Target, a carrier domain-containing protein from Betaproteobacteria: MPHENEKNDLELIRNFLKDRIGPAQTEKIVPEATLTDLGIDSLMQVELLFEFEDKTGISVPTDIPPPKTVGELLQQLKEIRSRQAIK
Starting binder, a 74-residue minibinder: SLREEVEREFKELLQIQKEIAKELFKEVKREEERLPSEREKERLREEALEIIREMREYAYRRYEELLEEVEELQ

Predicted starting complex, target first:
């Protein structure tokens, strides 16, 4: 179900980031949150995409524009999954 | 099979590149602390990300080349 993937992807994001931004900040990881306000830079975003790739087996394209919010990041992960499903 | 060998080589190359990226990003974070402005920090990050993008593009091209060779043998 699509909403199960969104919940799983949000949990992946939280687990990945708990060591990097601290447990108090991981509770603030909600769709409206701005990545830079959470302290998540462009390098961490790439590391997260690599973690997604490792967990799912889905290859991440090289031309993904950087998201601004957690919600935009979740939408990107959804689009990446959709590319694999079409193929 | 030859196709399975190509898939394994591709995954191995991507994994090596992820380890390289991990070390590169550690170096970038250490070096950016020395830089005086956020603009210079962003430039350093962009340089590192370009290196990673080029490595991944190489991996995808190598994979496609090997798949074509396998298809020609069948």
């Amino acid at each position: 179900m699509p909403h199960e993937n969104e919940k799983n992807d949000l949990e992946l994001i939280r687990n990945f980031l708990k060591d990097r931004i601290g447990p108090a900040q991981t509770e603030k990881i909600v769709p409206e949150a701005t990545l830079t306000d959470l302290g998540i830079d462009s390098l961490m975003q790439v590391e997260l995409l690599f973690e997604f790739e490792d967990k799912t087996g889905i290859s991440v394209p090289t031309d993904i524009p950087p998201p601004k919010t957690v919600g935009e990041l979740l939408q990107q992960l959804k689009e990446i999954r959709s590319r694999q499903a079409i193929k | 099979s030859l196709r399975e060998e190509v898939e394994r080589e591709f995954k191995e190359l991507l994994q090596i590149q992820k380890e390289i990226a991990k070390e590169l990003f550690k170096e970038v974070k250490r070096e950016e602390e020395r830089l005086p402005s956020e603009r210079e920090k962003e430039r350093l990050r962009e340089e590192a990300l370009e290196i990673i993008r080029e490595m991944r593009e190489y991996a995808y091209r190598r994979y496609e080349e090997l798949l074509e060779e396998v298809e020609e043998l069948q």

Every structure and every effect on binding described here was computed from models; none has been tested in the laboratory.

## Trial 1: K29W and L49P

The likely effect of K29W and L49P, made together in the starting design (the first current lead), was that binding got much weaker. K29, on the binder's helix 1, had formed a salt bridge with the target's D41. L49, on helix 2, had packed against the target's S42, L43 and V46. With both replaced, the model could not place the binder reliably, so no new contacts can be read. A plausible reason is that tryptophan has no charge to offer D41, while proline tends to break a helix. The pair cannot be separated, and neither replacement was kept.

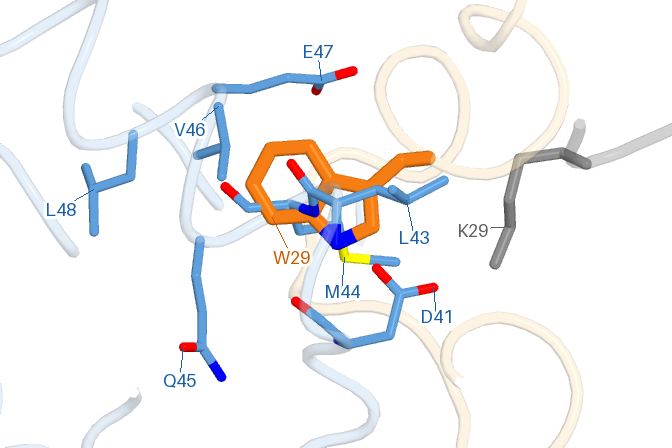
Close-up of K29W laid onto the earlier design's pose, with the old side chain in gray, the new one in orange and target residues including D41, L43 and E47 in blue. Only one of the repeated predictions is pictured each time, with dashes for its possible hydrogen bonds; only those that persist from model to model count as bonds in the text.

## Trial 2: F10W and K29Q

F10W and K29Q in the binder: likely a much poorer binder than the current lead. F10, on helix 1, had only grazed the target's S59, whereas K29 had held its salt bridge with D41. The modeled complex lost any dependable arrangement. Glutamine is polar but uncharged, so it could not have replaced that salt bridge, which may explain part of the loss. What the larger ring at position 10 contributed is unknown. The lead stayed as it was.

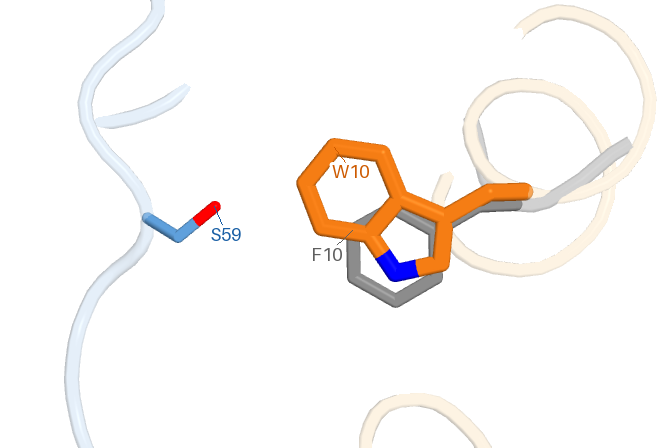
Close-up of F10W laid onto the earlier design's pose, with the target's S59.

## Trial 3: F25M and Y60F

For the binder carrying F25M and Y60F, the association with the target was predicted to be on par with the current lead. F25, on helix 1, had packed on the target's L43, V46 and E47; M25 kept all three and added F50. Y60, on helix 2, had used its side chain to hydrogen-bond to the backbone of V60. F60 lacks the hydroxyl and packed on P61 and T62 instead. Meanwhile K29, itself unchanged, switched its salt bridge from D41 to E47. Methionine is also greasy and flexible, which probably let it fill much the same space. With no predicted gain, the lead was not changed.

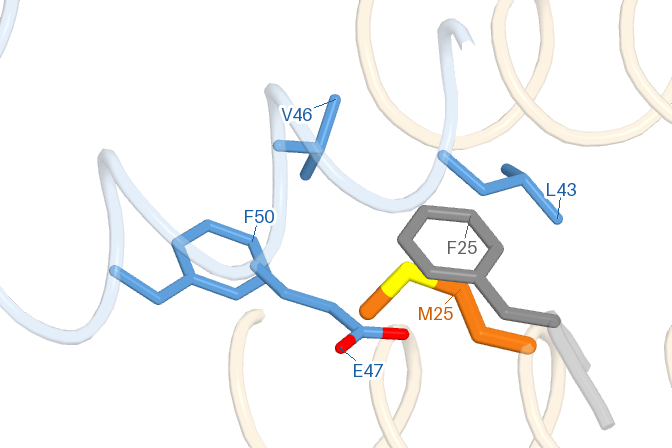
Close-up of F25M, with the target's L43, V46, E47 and F50.

## Trial 4: R53E and R56Y

The binder with R53E and R56Y was predicted to underperform the current lead, plainly but without a collapse of the modeled complex. Both positions are on helix 2. R53 had only brushed the target's T62, and E53 made no lasting contact. R56 had done far more: it packed on F50 and T62, formed a salt bridge with the target's E53, and hydrogen-bonded to the backbone of V60. Y56 kept only the packing. The binder also shifted, gaining a salt bridge from K22 to D54 but losing the one from K29 to D41. The lost positive charge at position 56 is a likely contributor, though the two replacements were never separated. The lead stood.

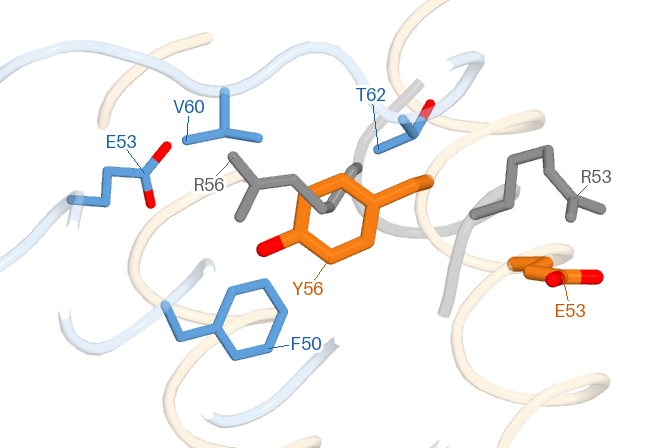
Close-up of R56Y and R53E, with the target's F50, E53, V60 and T62.

## Trial 5: K18E and R53T

Predicted status of K18E and R53T: affinity much diminished versus the current lead. K18, on helix 1, had packed on the target's F50 and E53 and formed salt bridges with E53 and D54. R53, on helix 2, had made only slight contact with T62. No trustworthy placement came out of the model. K18E puts a negative charge where the target already has two, so repulsion is a reasonable suspect, although R53T was present too. Neither replacement went forward.

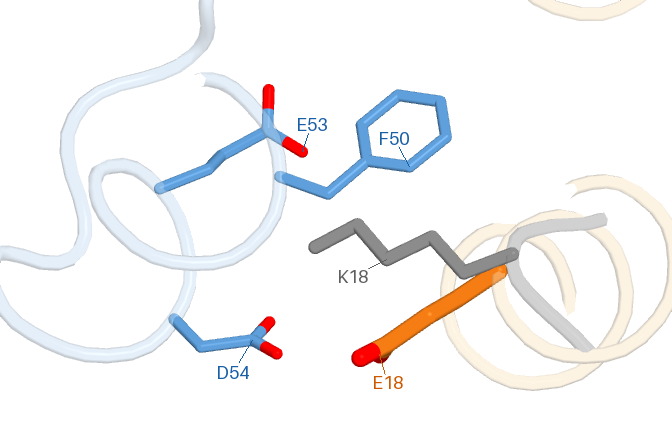
Close-up of K18E laid onto the earlier design's pose, with the target's F50, E53 and D54.

## Trial 6: F25W and Y60V

The likely effect of F25W and Y60V was that binding got much weaker. In the lead, F25 packed on the target's L43, V46 and E47, and Y60 hydrogen-bonded to the backbone of V60. The model found no settled position for the new pair. Trial 3 had tolerated losing the hydroxyl at position 60, so suspicion leans toward F25W: tryptophan is bulkier than phenylalanine and may not fit. That remains an inference, because valine is also much smaller than phenylalanine. The lead was unchanged.

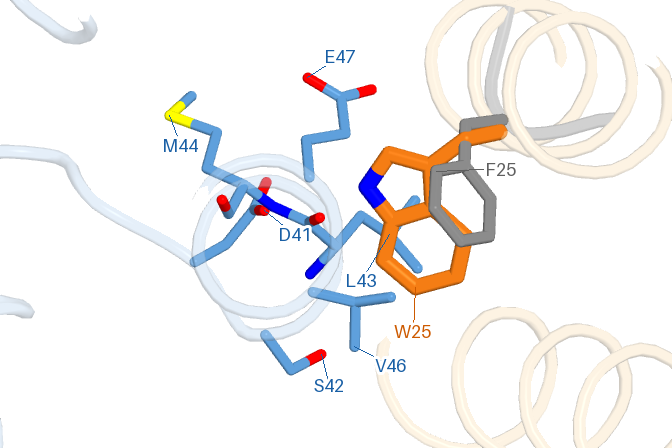
Close-up of F25W laid onto the earlier design's pose, with target residues including L43, V46 and E47.

## Trial 7: R56L and E57D

R56L and E57D in the binder: likely a far poorer binder than the current lead. R56 supplied packing on F50 and T62, the salt bridge with the target's E53 and the hydrogen bond to the backbone of V60. Its helix 2 neighbor E57 barely met T62. After the change, the complex could not be modeled with confidence. Leucine can pack, but it has no charge for E53, which probably mattered. E57D keeps the charge on a shorter side chain, and its share of the loss cannot be told. Both were dropped.

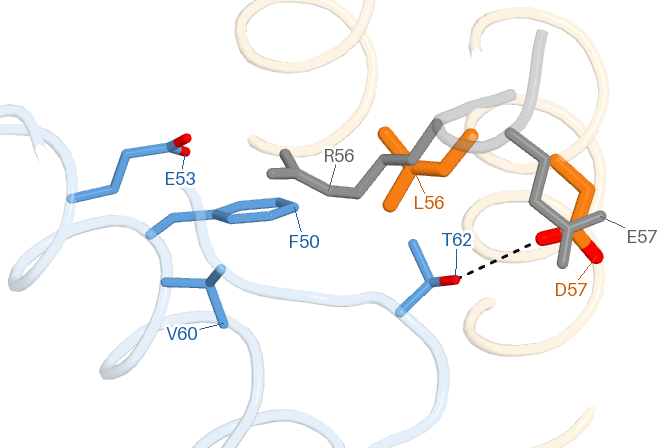
Close-up of R56L and E57D, with the target's F50, E53, V60 and T62.

## Trial 8: A21V and R56A

For the binder carrying A21V and R56A, the association with the target was predicted to be strongly disfavored relative to the current lead. A21, on helix 1, had lightly touched the target's F50. R56 had its packing, salt bridge and hydrogen bond, as before. The model gave no reliable arrangement for the variant. Alanine is small and uncharged, so it could do little of arginine's work. Whether the extra bulk of valine at position 21 also hurt is open. The lead stayed.

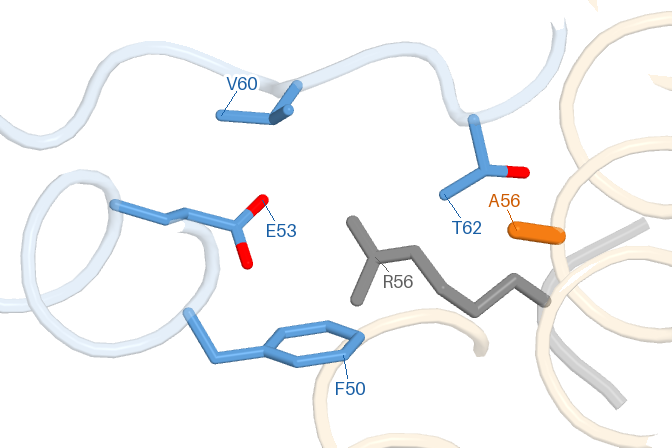
Close-up of R56A, with the target's F50, E53, V60 and T62.

## Trial 9: V28I and K29N

The binder with V28I and K29N was predicted to underperform the current lead by a wide margin. These neighbors on helix 1 had separate jobs: V28 packed on the target's L43, and K29 formed the salt bridge with D41. The variant's position on the target could not be pinned down. Asparagine is shorter than lysine and uncharged, so losing the attraction to D41 is one likely cause. V28I makes a milder change, from one greasy side chain to a slightly larger one, but this trial alone does not clear it. Neither was adopted.

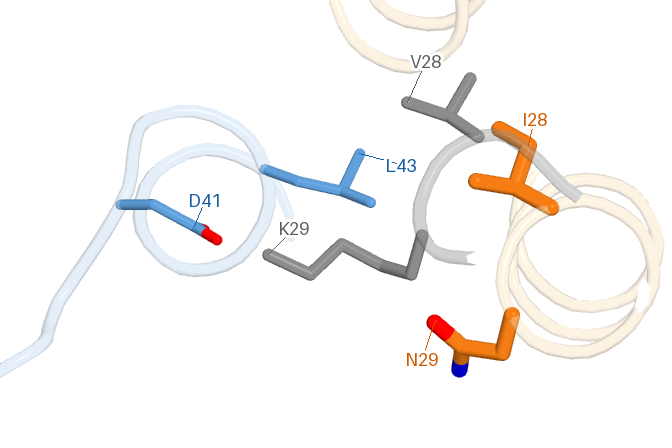
Close-up of K29N and V28I, with the target's D41 and L43.

## Trial 10: L49A and R56L

Predicted status of L49A and R56L: affinity greatly diminished versus the current lead. L49 had packed on the target's S42, L43 and V46, while R56 had gripped E53, F50, T62 and the backbone of V60. Both are on helix 2, and once they were changed the model offered no firm interface. Alanine fills less space than leucine, and leucine lacks arginine's charge, so either change could have weakened the fit. The lead was retained.

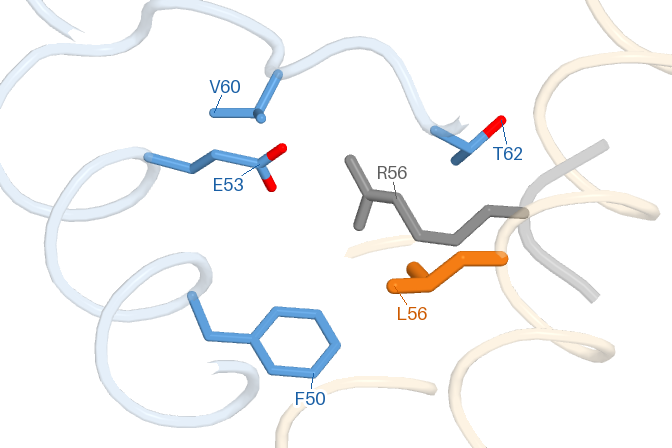
Close-up of R56L, with the target's F50, E53, V60 and T62.

## Trial 11: F10S and V28I

The likely effect of F10S and V28I was that binding got neither stronger nor weaker. F10 had only skimmed the target's S59, and S10 made no lasting contact. I28 packed on L43 just as V28 had. Elsewhere, K22 gained a salt bridge with D54, and F25 and I52 came to pack on F50. Isoleucine is greasy like valine, which fits its acceptance here. It also makes K29N the likelier source of the loss in trial 9, though the partners differed. The lead did not change.

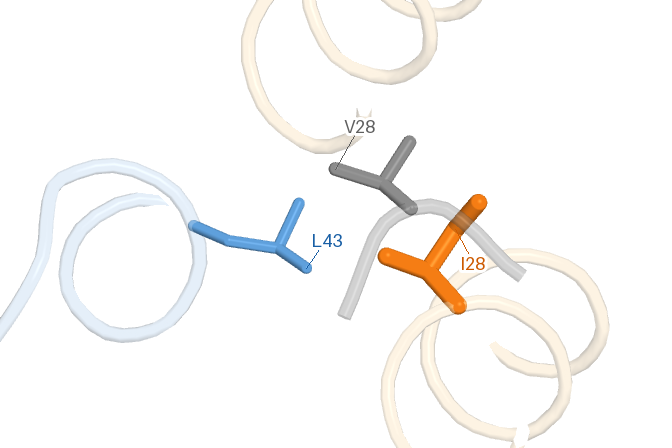
Close-up of V28I, with the target's L43.

## Trial 12: L49Q and R56F

L49Q and R56F in the binder: likely a much poorer binder than the current lead. L49's packing on S42, L43 and V46 and R56's contacts with F50, E53, T62 and V60 were both put at stake. The model returned no placement worth trusting. Glutamine brings polarity to a greasy spot, and phenylalanine brings an aromatic ring but no charge for E53. Both are plausible causes, and the trial does not divide the blame. Nothing was carried forward.

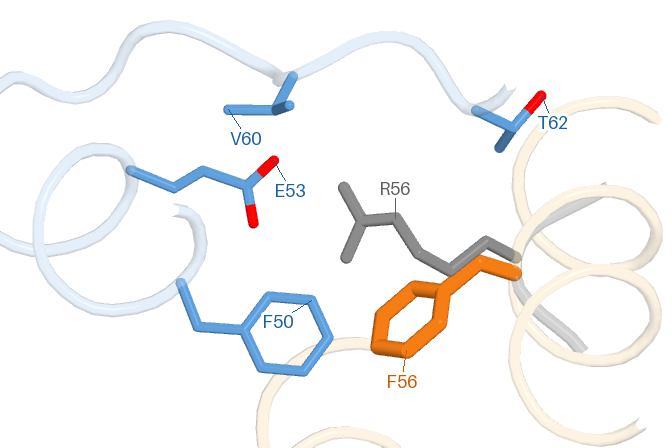
Close-up of R56F laid onto the earlier design's pose, with the target's F50, E53, V60 and T62.

## Trial 13: K18N and L49Q

For the binder carrying K18N and L49Q, the association with the target was predicted to be heavily disfavored relative to the current lead. K18 had paired with the target's E53 and D54 and packed on F50; L49 had packed on S42, L43 and V46. The variant's interface could not be resolved with confidence. Asparagine cannot form a salt bridge, and glutamine is a poor match for greasy surroundings, so each may have contributed. The lead remained.

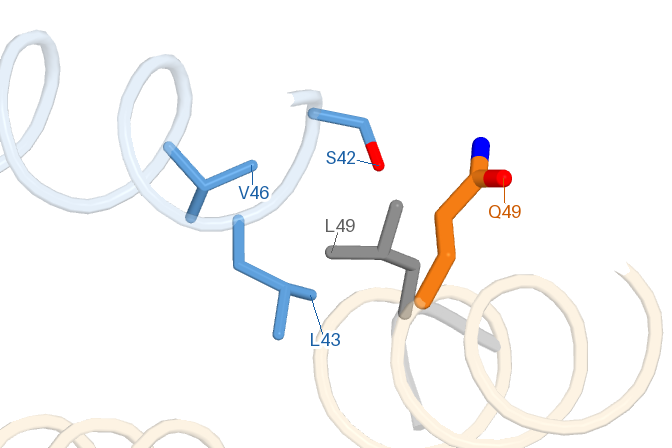
Close-up of L49Q laid onto the earlier design's pose, with the target's S42, L43 and V46.

## Trial 14: K22R and K29R

The binder with K22R and K29R was predicted to outbind the current lead, and both replacements were carried forward. K22, on helix 1, had made no lasting contact; R22 formed a salt bridge with the target's D54. R29 kept the salt bridge with D41 and also packed on L43. Elsewhere, K11 gained hydrogen bonds to S59 and to the backbone of G57, while R56 lost its packing on F50. Arginine keeps lysine's positive charge on a larger head group, which plausibly suits these acidic neighbors. The gain belongs to the pair.

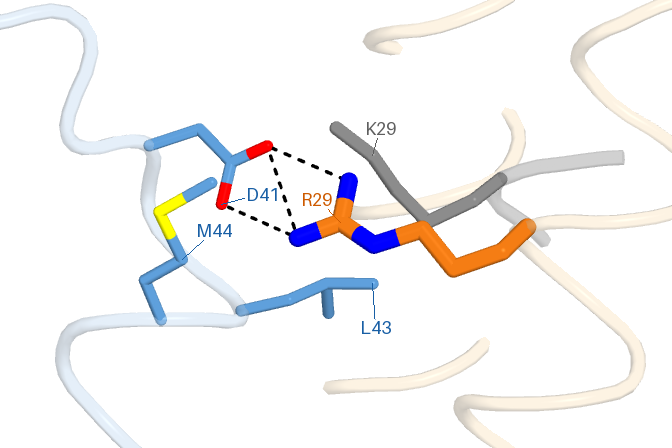
Close-up of K29R, with the target's D41, L43 and M44.

## Trial 15: F25M and Y60I

Predicted status of F25M and Y60I, tried on the new lead: affinity retained. M25 again kept L43, V46 and E47 and added F50. Y60 had hydrogen-bonded to the backbone of V60 and packed on T62, whereas I60 only lightly touched P61 and T62. K18 gained packing on the target's E53, and R22 on F50. As in trial 3, one greasy side chain seems able to stand in for another at position 25. The lead was kept without these changes.

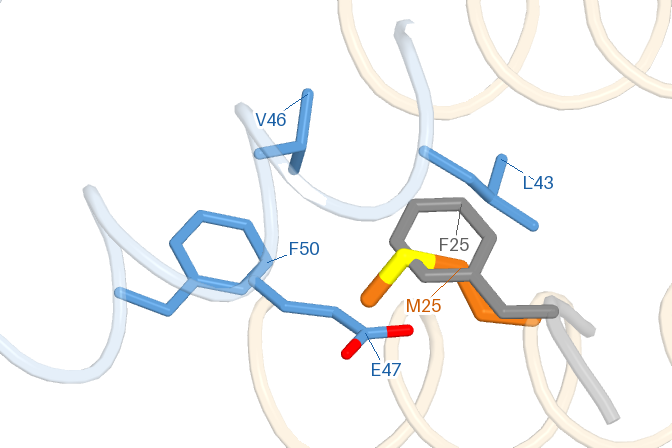
Close-up of F25M, with the target's L43, V46, E47 and F50.

## Trial 16: R29W and R56V

The likely effect of R29W and R56V was that binding got much weaker. R29 had bridged to D41 and packed on L43. R56 had its salt bridge with the target's E53, its hydrogen bond to the backbone of V60 and packing on T62. No dependable pose emerged. Two positive charges facing acidic residues were removed at once, a likely reason for the loss, though not one that can be assigned to either position. The lead held.

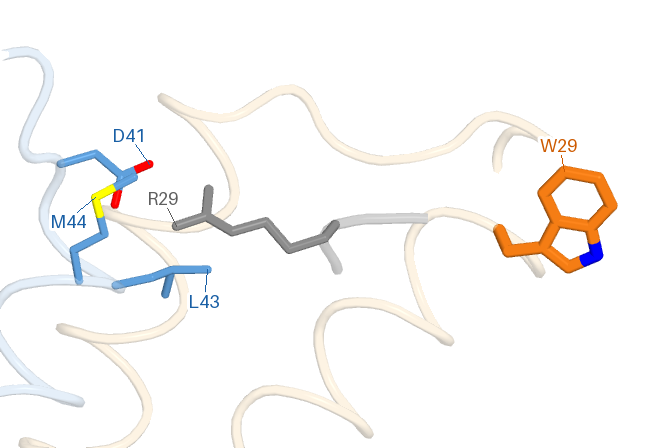
Close-up of R29W laid onto the earlier design's pose, with the target's D41, L43 and M44.

## Trial 17: Q17S and R53F

Q17S and R53F in the binder: likely a better binder than the current lead, so both were carried forward. Position 17, on helix 1, had no lasting contact before or after. R53 had none in this lead either, but F53 packed on the target's V46 and T62. K18 gained packing on E53, and I52 and R56 on F50, while R22 lost its salt bridge with D54. A large aromatic side chain adding greasy contact is the natural explanation, but Q17S was never tested apart from it.

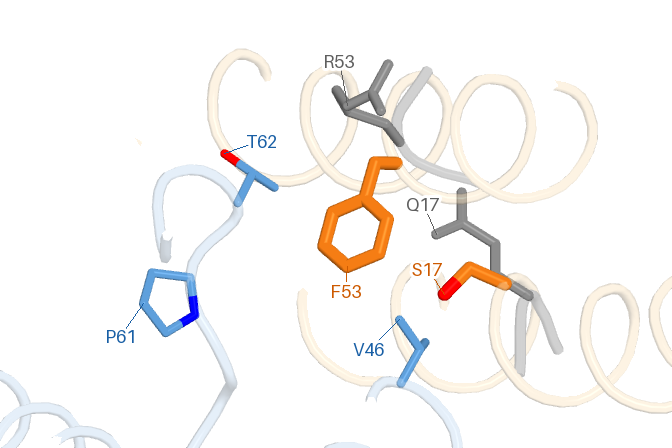
Close-up of R53F and Q17S, with the target's V46, P61 and T62.

## Trial 18: A21I and R29F

For the binder carrying A21I and R29F, the association with the target was predicted to be strongly disfavored relative to the current lead. A21 had packed on F50, and R29 had paired with D41 and packed on L43. The model could not settle the variant on the target. Phenylalanine might still pack, but it gives D41 no charge, and isoleucine may be too large for alanine's place. The two effects cannot be separated, and the lead was unchanged.

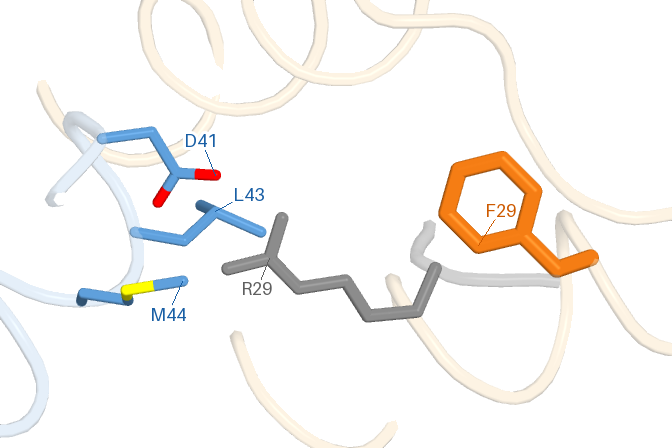
Close-up of R29F laid onto the earlier design's pose, with the target's D41, L43 and M44.

## What this target wants from a binder

The best design overall was the one from trial 17: the starting binder plus K22R, K29R, Q17S and R53F. It was predicted to bind far better than the start.

Final binder: SLREEVEREFKELLQISKEIARELFKEVRREEERLPSEREKERLREEALEIIFEMREYAYRRYEELLEEVEELQ

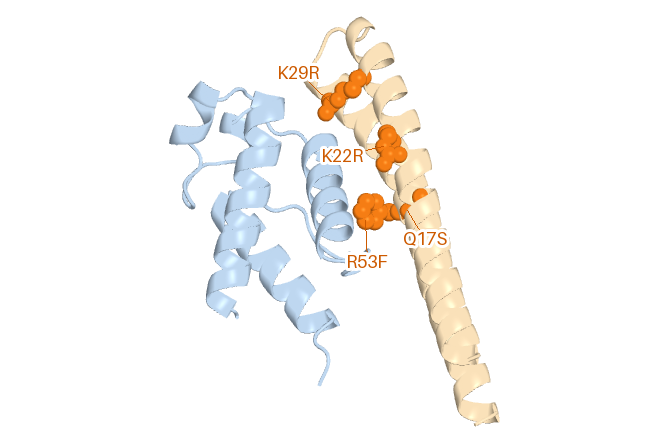
The whole final complex, with the target in pale blue, the binder in pale orange and the side chains that differ from the start as orange spheres.

The predictions favor a binder that joins a greasy center to a positively charged rim. At the center, F25, V28 and L49 pack around the target's L43 and V46. Position 25 accepted methionine, and position 28 accepted isoleucine in one of two pairings. Tryptophan at 25 is best avoided, as are proline, alanine and glutamine at 49, although each was tried only alongside another replacement.

Around that center, the target's acidic residues favor positive side chains: K18 near E53 and D54, R29 at D41, and R56 at E53. Every uncharged replacement at 29 or 56, and both the uncharged and the acidic one at 18, came in pairs predicted to be worse, usually far worse. The evidence for arginine over lysine at 29 is shared with K22R. The contact between R22 and D54 seems helpful at most, since it was absent from the final design.

At position 53, phenylalanine looks useful against V46 and T62, while glutamate and threonine appeared only in losing pairs. Position 60 is more forgiving: phenylalanine and isoleucine held level even without tyrosine's hydrogen bond. Position 21 probably should stay small, but valine and isoleucine were tested there only beside the loss of an important arginine, so that advice is tentative.